The target is a GCN5-related N-acetyltransferase from Alteromonadales, with the sequence: MNIVETERLSIREITKEDAQALASVLADPIVMKYSTVGVHSKAQIMNYIGNCQQQYELHGYGHWAIYNSLSGEFVGVCGLNKHDLDAIDVIHINYRLAANQQGKGYAVESTLGLLGFAKNSLKIDVVYALIEPENTSSVNVVNRTGFEFVKSSLFRGFKIDVYHVVL

The starting nanobody, numbered sequentially rather than by an antibody scheme, is: QWQLVESGGGLVQAGGSLRLSCTASGFTLRDWGAGWYRQTAGNEREWVAWILSIGNANYADSVKGRFTISRDNAKNTVYLQMNSLKPEDTAVYYCAAAYSGDSRFVGLTYWGQGTPVTVSS

A model of the two together, with the target as the first chain:
Amino acid sequence: MNIVETERLSIREITKEDAQALASVLADPIVMKYSTVGVHSKAQIMNYIGNCQQQYELHGYGHWAIYNSLSGEFVGVCGLNKHDLDAIDVIHINYRLAANQQGKGYAVESTLGLLGFAKNSLKIDVVYALIEPENTSSVNVVNRTGFEFVKSSLFRGFKIDVYHVVL
Amino acid sequence: QWQLVESGGGLVQAGGSLRLSCTASGFTLRDWGAGWYRQTAGNEREWVAWILSIGNANYADSVKGRFTISRDNAKNTVYLQMNSLKPEDTAVYYCAAAYSGDSRFVGLTYWGQGTPVTVSS
């Protein structure tokens, strides 16, 4: 296993072989509703893959692919990213599931798996989630994975709610 | 090594204009969000403006209507045009870039070294 194994999911590094699977997420306008880059073309998906691979080399984390462990079916992407929030560096968690993979508890399962990896492998003490208040799906995930509301803030002009969990 | 290099800072009279530049090396800004923060001595870094990879821009309330952010992907550069400058705009201005990927909250933020701007009254 490359990163995390959960009950149903295998989370691993993204490679060029994932490009077609990634289109089920990155080229889907419903899935990309809260994206600041919009839907991805094929060329943008290849750039996304290249950037993920560079982040692994630089930091040991980034975005990863989620696969079902038994069926091998692509589920989505998730990851850890470092950001400057209100003059402190934070590490935040995010995910984006393919439309046909939603509603199966995979967001909660993958989030819990990544929190375990962050604590045990990366030795991270606190993880953040930055969520637009209208994104009720993401709010439900953090409420089910042990995150606590911290504050409302602006991040690069976007109104967000800040959640964190101490690991 | 991935770097952001700011230029264009300096001393200017109130009501004047400056144009800041931020050029990336070691990576291509095309699919990146980029923007500007500023910091005065003894205070936290304050967000000023951000431009998305798709070209949409956001501004802090204190600079709306006076500052304009733009990008030139062929030059791998982001600009901040600062007009109608006030003494309270005096700060060190930092360029920042983050890969936006599939979300507005992804990617590590890379920082420049800063370029000082002084607005005299």
């Amino acid at each position: 296993m490359n990163i995390v194994e959960t009950e149903r999911l295998s989370i691993r590094e993204i490679t060029k072989e994932d490009a077609q699977a990634l289109a089920s997420v990155l080229a889907d306008p419903i899935v990309m509703k809260y994206s600041t880059v919009g839907v991805h073309s094929k060329a943008q998906i290849m750039n996304y893959i290249g950037n993920c691979q560079q982040q692994y080399e630089l930091h040991g984390y980034g975005h990863w692919a989620i696969y079902n462990s038994l069926s091998g079916e692509f589920v989505g992407v998730c990851g850890l990213n470092k950001h400057d929030l209100d003059a402190i560096d934070v590490i935040h968690i995010n995910y984006r599931l393919a439309a046909n993979q939603q509603g199966k508890g995979y967001a909660v399962e993958s989030t819990l798996g990544l929190l375990g990896f962050a604590k045990n492998s990366l030795k991270i003490d606190v993880v953040y989630a930055l969520i637009e208040p209208e994104n009720t799906s993401s709010v439900n995930v953090v409420n089910r994975t042990g995150f606590e509301f911290v504050k409302s803030s602006l991040f690069r002009g976007f109104k967000i709610d800040v959640y964190h969990v101490v690991l | 090594q991935w770097q952001l290099v700011e230029s264009g800072g300096g001393l200017v009279q109130a009501g004047g204009s400056l144009r800041l530049s931020c050029t990336a090396s070691g990576f291509t800004l095309r699919d990146w969000g980029a923007g500007w923060y500023r910091q005065t001595a003894g205070n936290e870094r304050e967000w000023v403006a951000w431009i998305l990879s798709i070209g949409n821009a956001n501004y802090a309330d204190s600079v709306k209507g006076r500052f304009t952010i733009s990008r030139d992907n062929a030059k791998n550069t982001v600009y901040l045009q600062m007009n109608s400058l006030k003494p309270e705009d005096t700060a060190v201005y930092y360029c920042a870039a983050a890969y936006s990927g599939d979300s507005r909250f992804v990617g590590l933020t890379y920082w420049g070294q800063g370029t000082p701007v002084t607005v005299s009254s």

All structures and binding outcomes described here come from computation, and none from experiment.

The first mutant carries Asn58Glu in CDR2, and computed binding goes down. The binder's Asn58 hydrogen-bonds to the backbone of target Arg156 and rests against Gly157. The glutamate variant cannot be placed reliably, so loss of that bond is only a possible explanation. The starting sequence remains the working design.

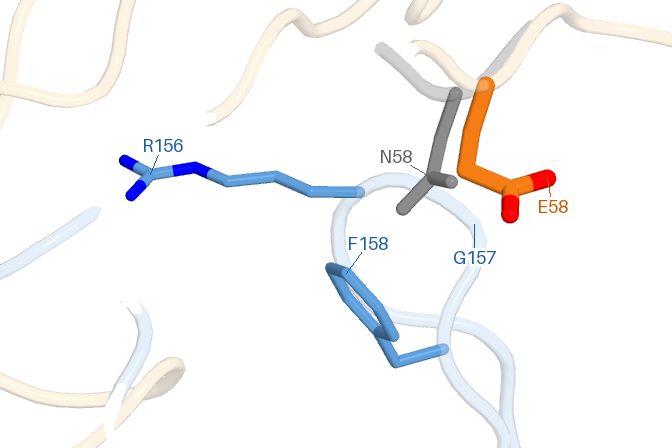
Asn58Glu near target Arg156, Gly157 and Phe158, with the old side chain gray, the new one orange and target residues blue. Here and below, any dashes link polar atoms that lie close in one sampled model; only those that persist from model to model count as bonds in the text.

With Phe105Tyr in CDR3, predicted binding is essentially unchanged. Either ring lies against target Phe155 and Ile160, with a backbone hydrogen bond to His92. Tyrosine gives up contact with target Leu130 but adds a backbone bond to His83, apparently an even exchange. Phenylalanine stays.

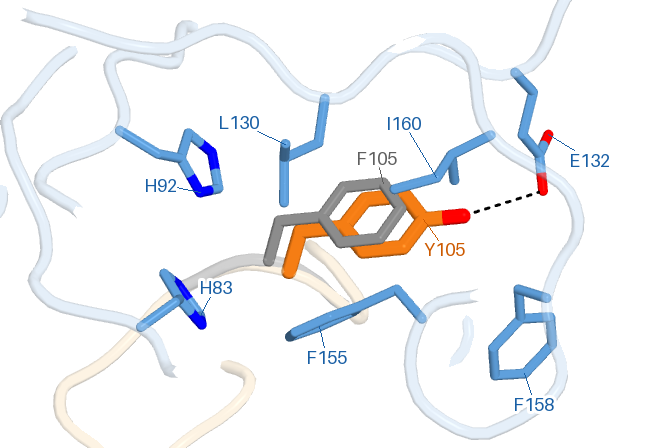
Phe105Tyr among target His83, His92, Leu130, Phe155 and Ile160.

Leu108Ser, also in CDR3, is predicted to boost binding greatly. Leucine leans on target His59 and Lys82, whereas serine keeps the Lys82 contact and hydrogen-bonds to that residue's backbone and to Gln55. Nearby, binder Val106 and Thr109 gain backbone bonds to target Asn94 and Lys82, respectively. A hydroxyl seems to suit this polar patch and may help the loop settle. The swap enters the working design.

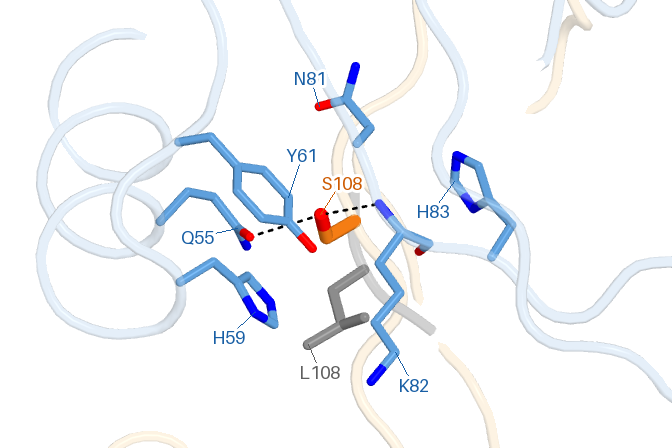
Leu108Ser beside target Gln55, His59 and Lys82.

When Ala98Arg and Gly101Lys are combined in CDR3, predicted affinity decreases sharply. Alanine only grazes target Arg156, while the glycine backbone bonds to target Thr36. No dependable model of the mutant complex emerges. Crowding by the long side chains, or repulsion from Arg156, is plausible, but neither swap can be singled out.

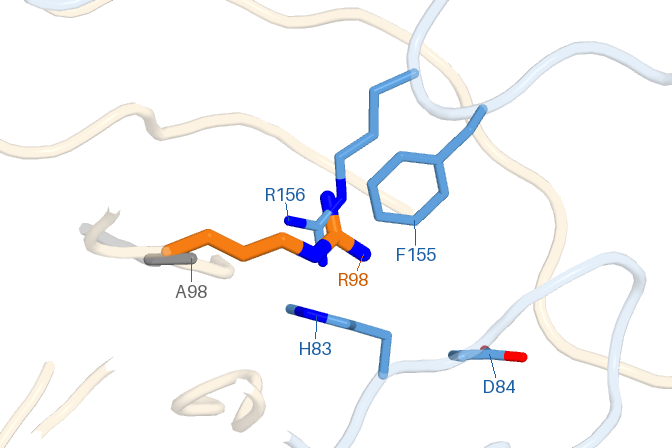
Ala98Arg, overlaid on the earlier design's pose, near target His83, Asp84, Phe155 and Arg156.

Ser53Arg in CDR2 with Tyr110Arg in CDR3 is predicted to destabilize the complex severely. The hydrogen bond from position 53 moves from the backbone of target Thr36 to that of Val37. Tyr110 covers target Gln54 and Gln55 and bonds to the latter, while arginine offers only a bond to Gln54. Binder Trp2 and Asp31 also lose contacts, so poorer packing along this target helix may outweigh the gains at binder Tyr99.

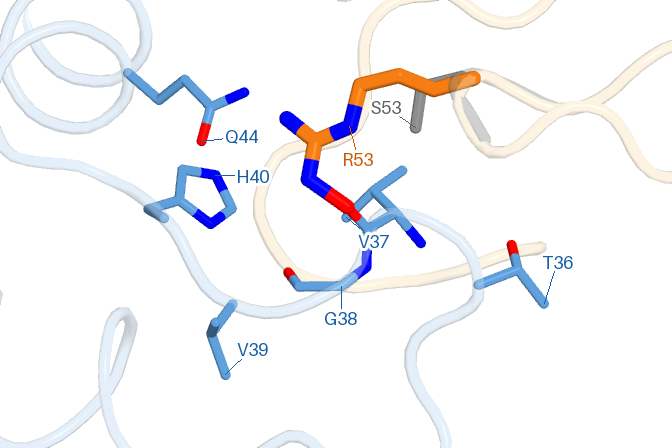
Ser53Arg alongside target Thr36, Val37, His40 and Gln44.

The adjacent CDR3 swaps Gly101Asn and Asp102Thr leave computed binding about level. Position 101 exchanges a backbone bond to target Thr36 for a side-chain bond to Ser35. Position 102 surrenders its salt bridge with target Arg96, instead touching Thr36 and Phe158 and bonding to Glu132. Gains and losses appear to cancel, and the pair is not kept.

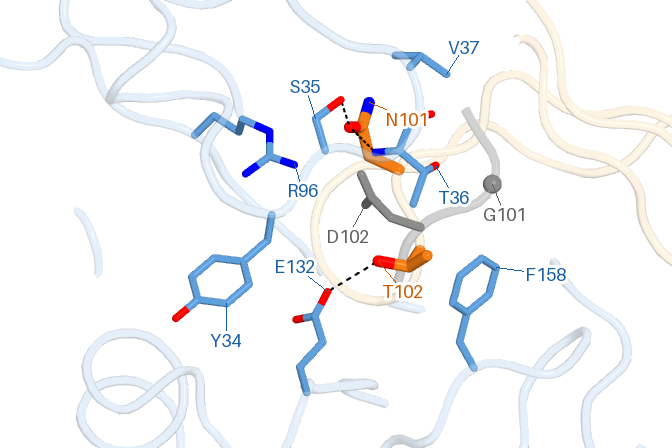
Gly101Asn and Asp102Thr, with the old binder overlaid on the new pose, near target Ser35, Thr36, Arg96 and Glu132.

Predicted binding is greatly reduced by Arg104Pro together with Ser108Tyr. In CDR3, Arg104 makes a backbone hydrogen bond to target Asn94, while proline, which lacks an amide hydrogen, merely rests on Thr36. Tyrosine contacts target His59 and Lys82 without the hydrogen bonds of serine. The binder also shifts, suggesting that the pair disturbs how the whole loop sits.

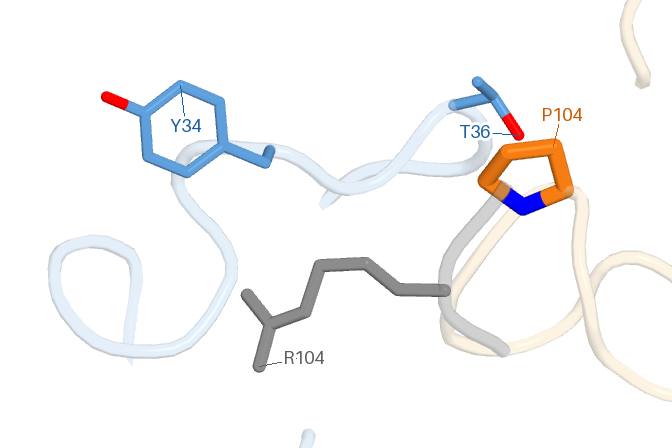
Arg104Pro, with the old binder overlaid on the new pose, beside target Tyr34 and Thr36.

For Val106Gly with Ser108Asn, computed binding goes down. The valine backbone bonds to target His63, Asn81 and Asn94, and the residue lies against His83, whereas glycine hardly reaches the target in the shifted pose. Asparagine preserves serine's bonds to target Gln55 and Lys82. A looser loop at 106 is therefore a reasonable suspect, although the swaps are not tested apart.

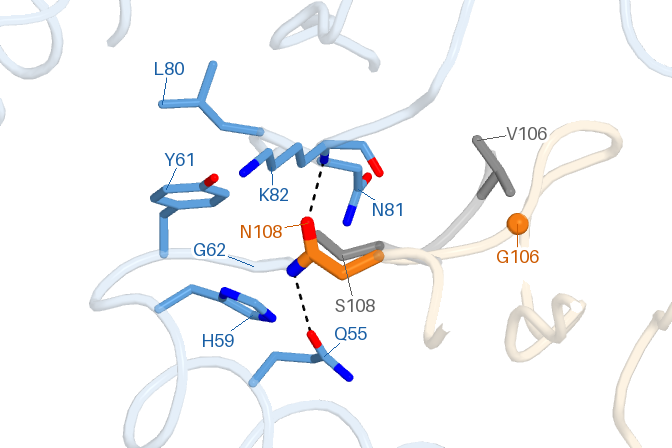
Ser108Asn and Val106Gly near target Gln55, His59, Asn81 and Lys82.

Pairing Ile54Asn in CDR2 with Arg104Pro is predicted to diminish binding. Position 54 only brushes target Thr36 in either form. Proline again forfeits the backbone bond to target Asn94, and binder Phe105 loses contact with target Tyr48 and His63. Its rigid ring may be a poor match for this stretch of CDR3.

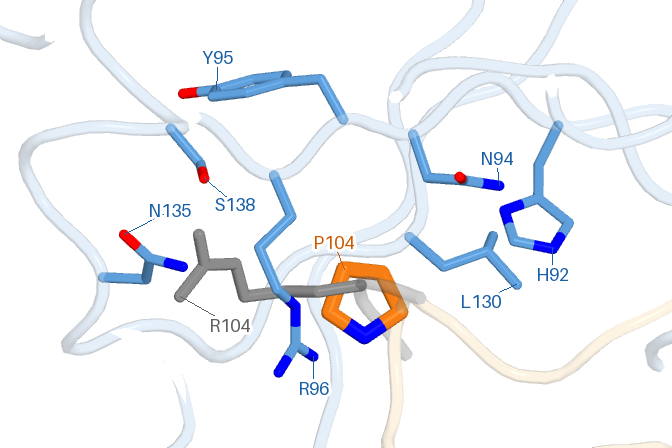
Arg104Pro among target His92, Asn94, Arg96 and Leu130.

When Ile54Asn is paired with Arg104Lys, predicted affinity increases. Asparagine now sits against target Thr36. Lysine retains the backbone bond to target Asn94 while avoiding arginine's close approach to the similarly charged target Arg96. Comparison with the previous mutant favors lysine over proline, but the gain over the working design could come from either swap. Both are carried forward.

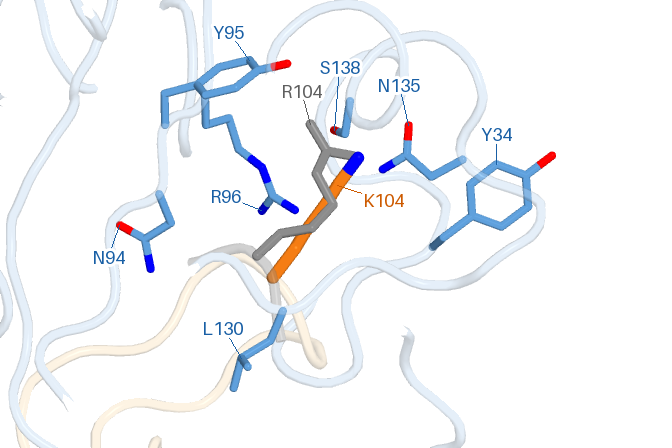
Arg104Lys near target Tyr34, Asn94, Arg96 and Leu130.

Gly107Glu in CDR3 sends computed binding far down. Glycine lies at the edge of contact with target His63, Asn81 and His83. Glutamate forms hydrogen bonds to His63 and Asn81, yet binder Trp2, Tyr99 and Gly101 lose interactions with target Gly50, His40 and Thr36, respectively. Making room for this side chain probably costs more elsewhere than its bonds return.

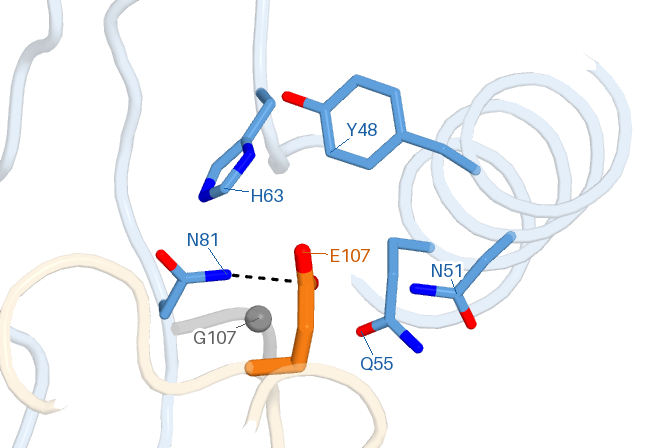
Gly107Glu facing target Tyr48, Gln55, His63 and Asn81.

With Leu52Val in CDR2 and Lys104Asp, predicted binding is reduced. Valine keeps leucine's contacts with target Thr36 and Phe158. Aspartate replaces the backbone bond to target Asn94 with a salt bridge to Arg96, while binder Gly101 loses its bonds to target Thr36 and binder Asp102 engages that residue instead. The new charge pairing seems insufficient to offset the other changes.

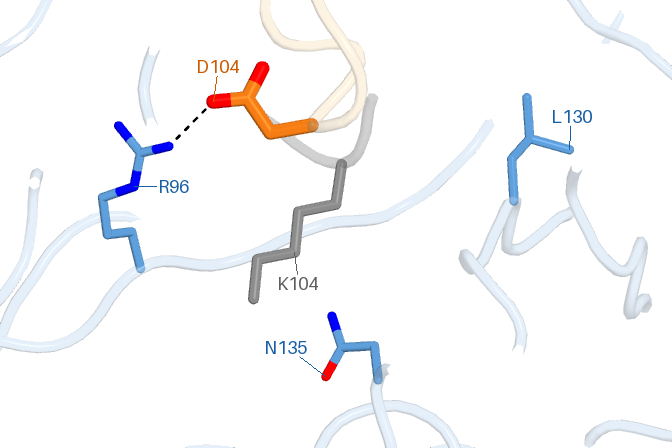
Lys104Asp beside target Arg96, Leu130 and Asn135.

Ser100Glu and Val106Ser, both in CDR3, are together predicted to stabilize the complex. Glutamate bonds to target Thr36 through its side chain, where serine uses its backbone. Position 106 keeps backbone bonds to target His63 and Asn81 but releases Asn94 and His83. The binder repositions, bringing its Tyr99 against target Tyr48 and Asn51, so the benefit may lie in the overall fit. Both swaps join the working design.

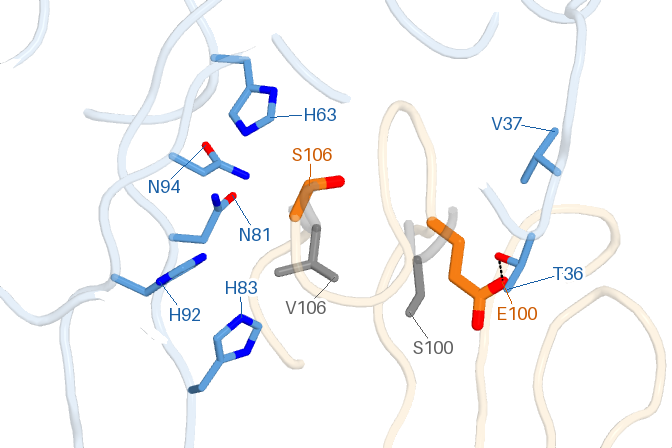
Val106Ser and Ser100Glu with target Thr36, His63, Asn81, His83 and Asn94.

Asp102Phe leaves predicted affinity much as it is. Aspartate hydrogen-bonds to target Tyr48 and His63, whereas phenylalanine fills a pocket lined by those residues and others, including Met32 and Val77. Both keep a backbone bond to target Arg96. Broader packing apparently substitutes for the polar bonds, and aspartate is retained.

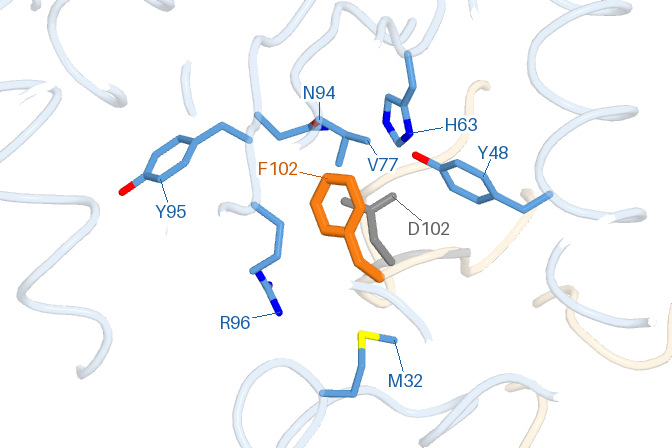
Asp102Phe among target Met32, Tyr48, His63, Val77 and Arg96.

Computed binding holds roughly steady with Thr109Glu in CDR3. Threonine hydrogen-bonds to target His83 and Arg156, while glutamate forms a salt bridge with Arg156 and bonds to the backbone of Asp84. Backbone pairing with target Lys82 persists. Binder Tyr37 loses its own bond to target Arg156, perhaps canceling the gain, and the swap is not adopted.

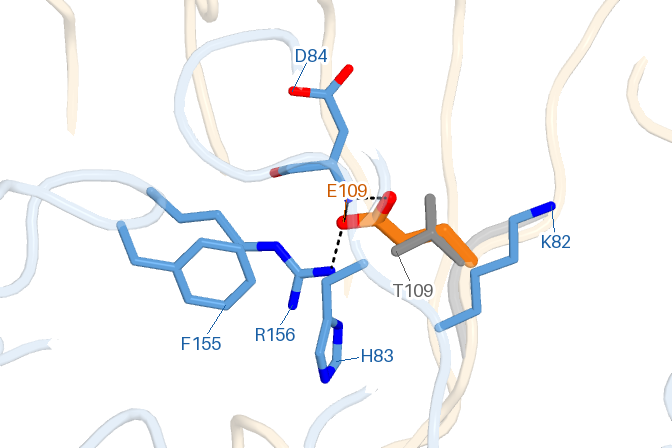
Thr109Glu next to target Lys82, His83, Asp84 and Arg156.

After Ser106Asn, predicted binding is about the same. The backbone bond to target Asn81 survives, and the asparagine side chain takes over the bond to His63. Since the same partners remain engaged, the exchange plausibly matters little. Serine stays in place.

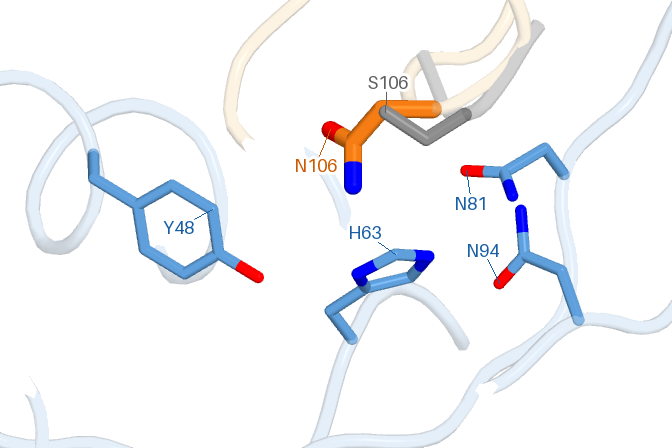
Ser106Asn near target Tyr48, His63, Asn81 and Asn94.

Predicted affinity decreases for Asn54Leu combined with Ser106Asp. Leucine makes less contact with target Thr36 than asparagine does. Aspartate keeps the backbone bond to target Asn81 and gains a bond to Asn94, but no longer bonds to His63. Binder Asp102 also loses its bond to target Tyr48. The added charge may unsettle this polar network, though either swap could be responsible.

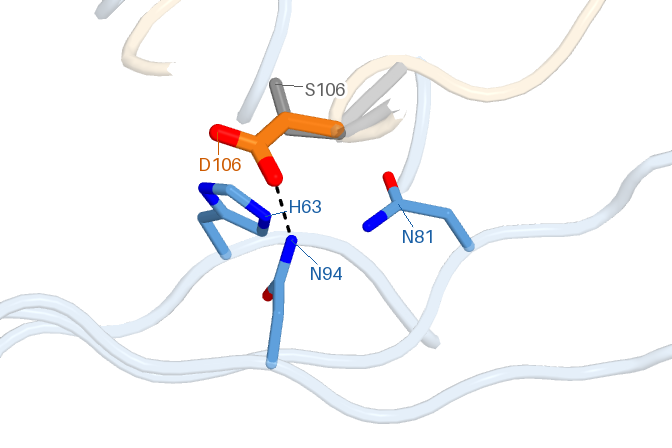
Ser106Asp beside target His63, Asn81 and Asn94.

The mutant with Tyr99Glu and Ser108Trp shows no real change in computed binding. Glutamate drops tyrosine's contacts with target Tyr48 and bonds to Asn51. Tryptophan lacks serine's hydrogen bonds but spreads over target His59, Tyr61, Asn81 and Lys82, with a backbone bond to Asn81. Bulk at 108 can thus be tolerated, perhaps when packing compensates. Neither swap is kept.

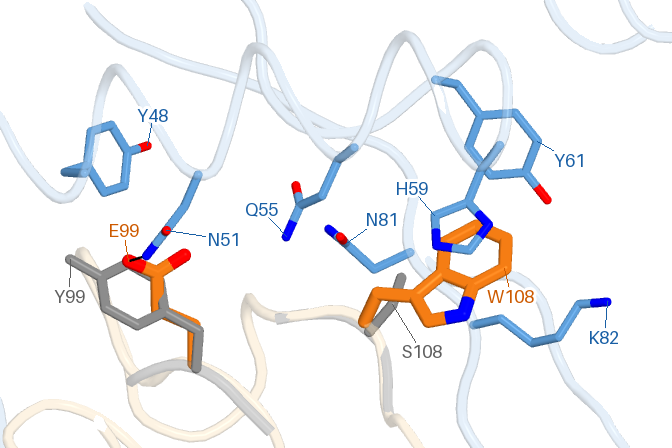
Ser108Trp and Tyr99Glu with target Tyr48, Asn51, His59, Tyr61 and Lys82.

The best design overall carries Ile54Asn, Ser100Glu, Arg104Lys, Val106Ser and Leu108Ser. Its predicted binding is greatly improved over the start, and its interface is modelled with confidence. Its sequence is: QWQLVESGGGLVQAGGSLRLSCTASGFTLRDWGAGWYRQTAGNEREWVAWILSNGNANYADSVKGRFTISRDNAKNTVYLQMNSLKPEDTAVYYCAAAYEGDSKFSGSTYWGQGTPVTVSS

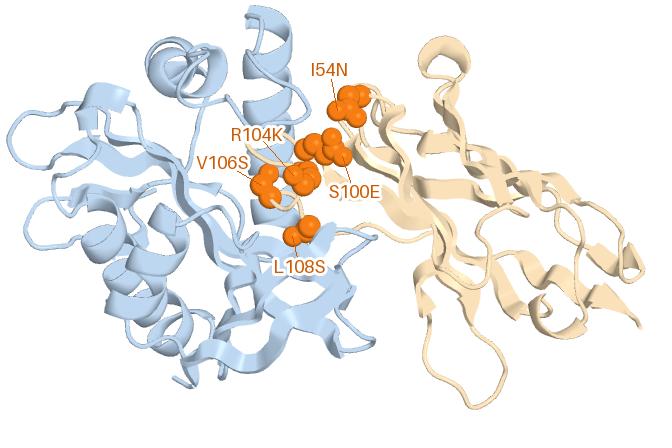
The whole final complex, with the target pale blue, the binder pale orange and side chains that differ from the start as orange spheres.

The predictions favor a binder whose CDR3 backbone hydrogen-bonds to the target's strands at His63, Asn81, Lys82, His83 and Arg96. The clearest side-chain preference is serine over leucine at binder position 108, where it bonds to target Gln55 and Lys82. Binder Asn54 with Lys104, and Glu100 with Ser106, are favored as pairs, and in the final model Lys104 forms a salt bridge with target Glu132. Position 105 accepts phenylalanine or tyrosine against target Phe155 and Ile160. There is also latitude at 102 (aspartate or phenylalanine), 106 (serine or asparagine) and 109 (threonine or glutamate).

Around this core, the binder's aromatic Trp2, Tyr99 and Tyr110 cover the target helix from Tyr48 to Leu58, while its Trp47, Trp50, Leu52 and Asn58 hold the target segment from Arg156 to Phe158. The predictions argue against glutamate in place of binder Asn58 and especially Gly107. On the weaker evidence of paired swaps, they also disfavor proline or aspartate at 104, glycine or aspartate at 106, and long basic side chains at 98 with 101 or at 53 with 110. Above all, they favor added polar contacts that leave the rest of CDR3 well seated.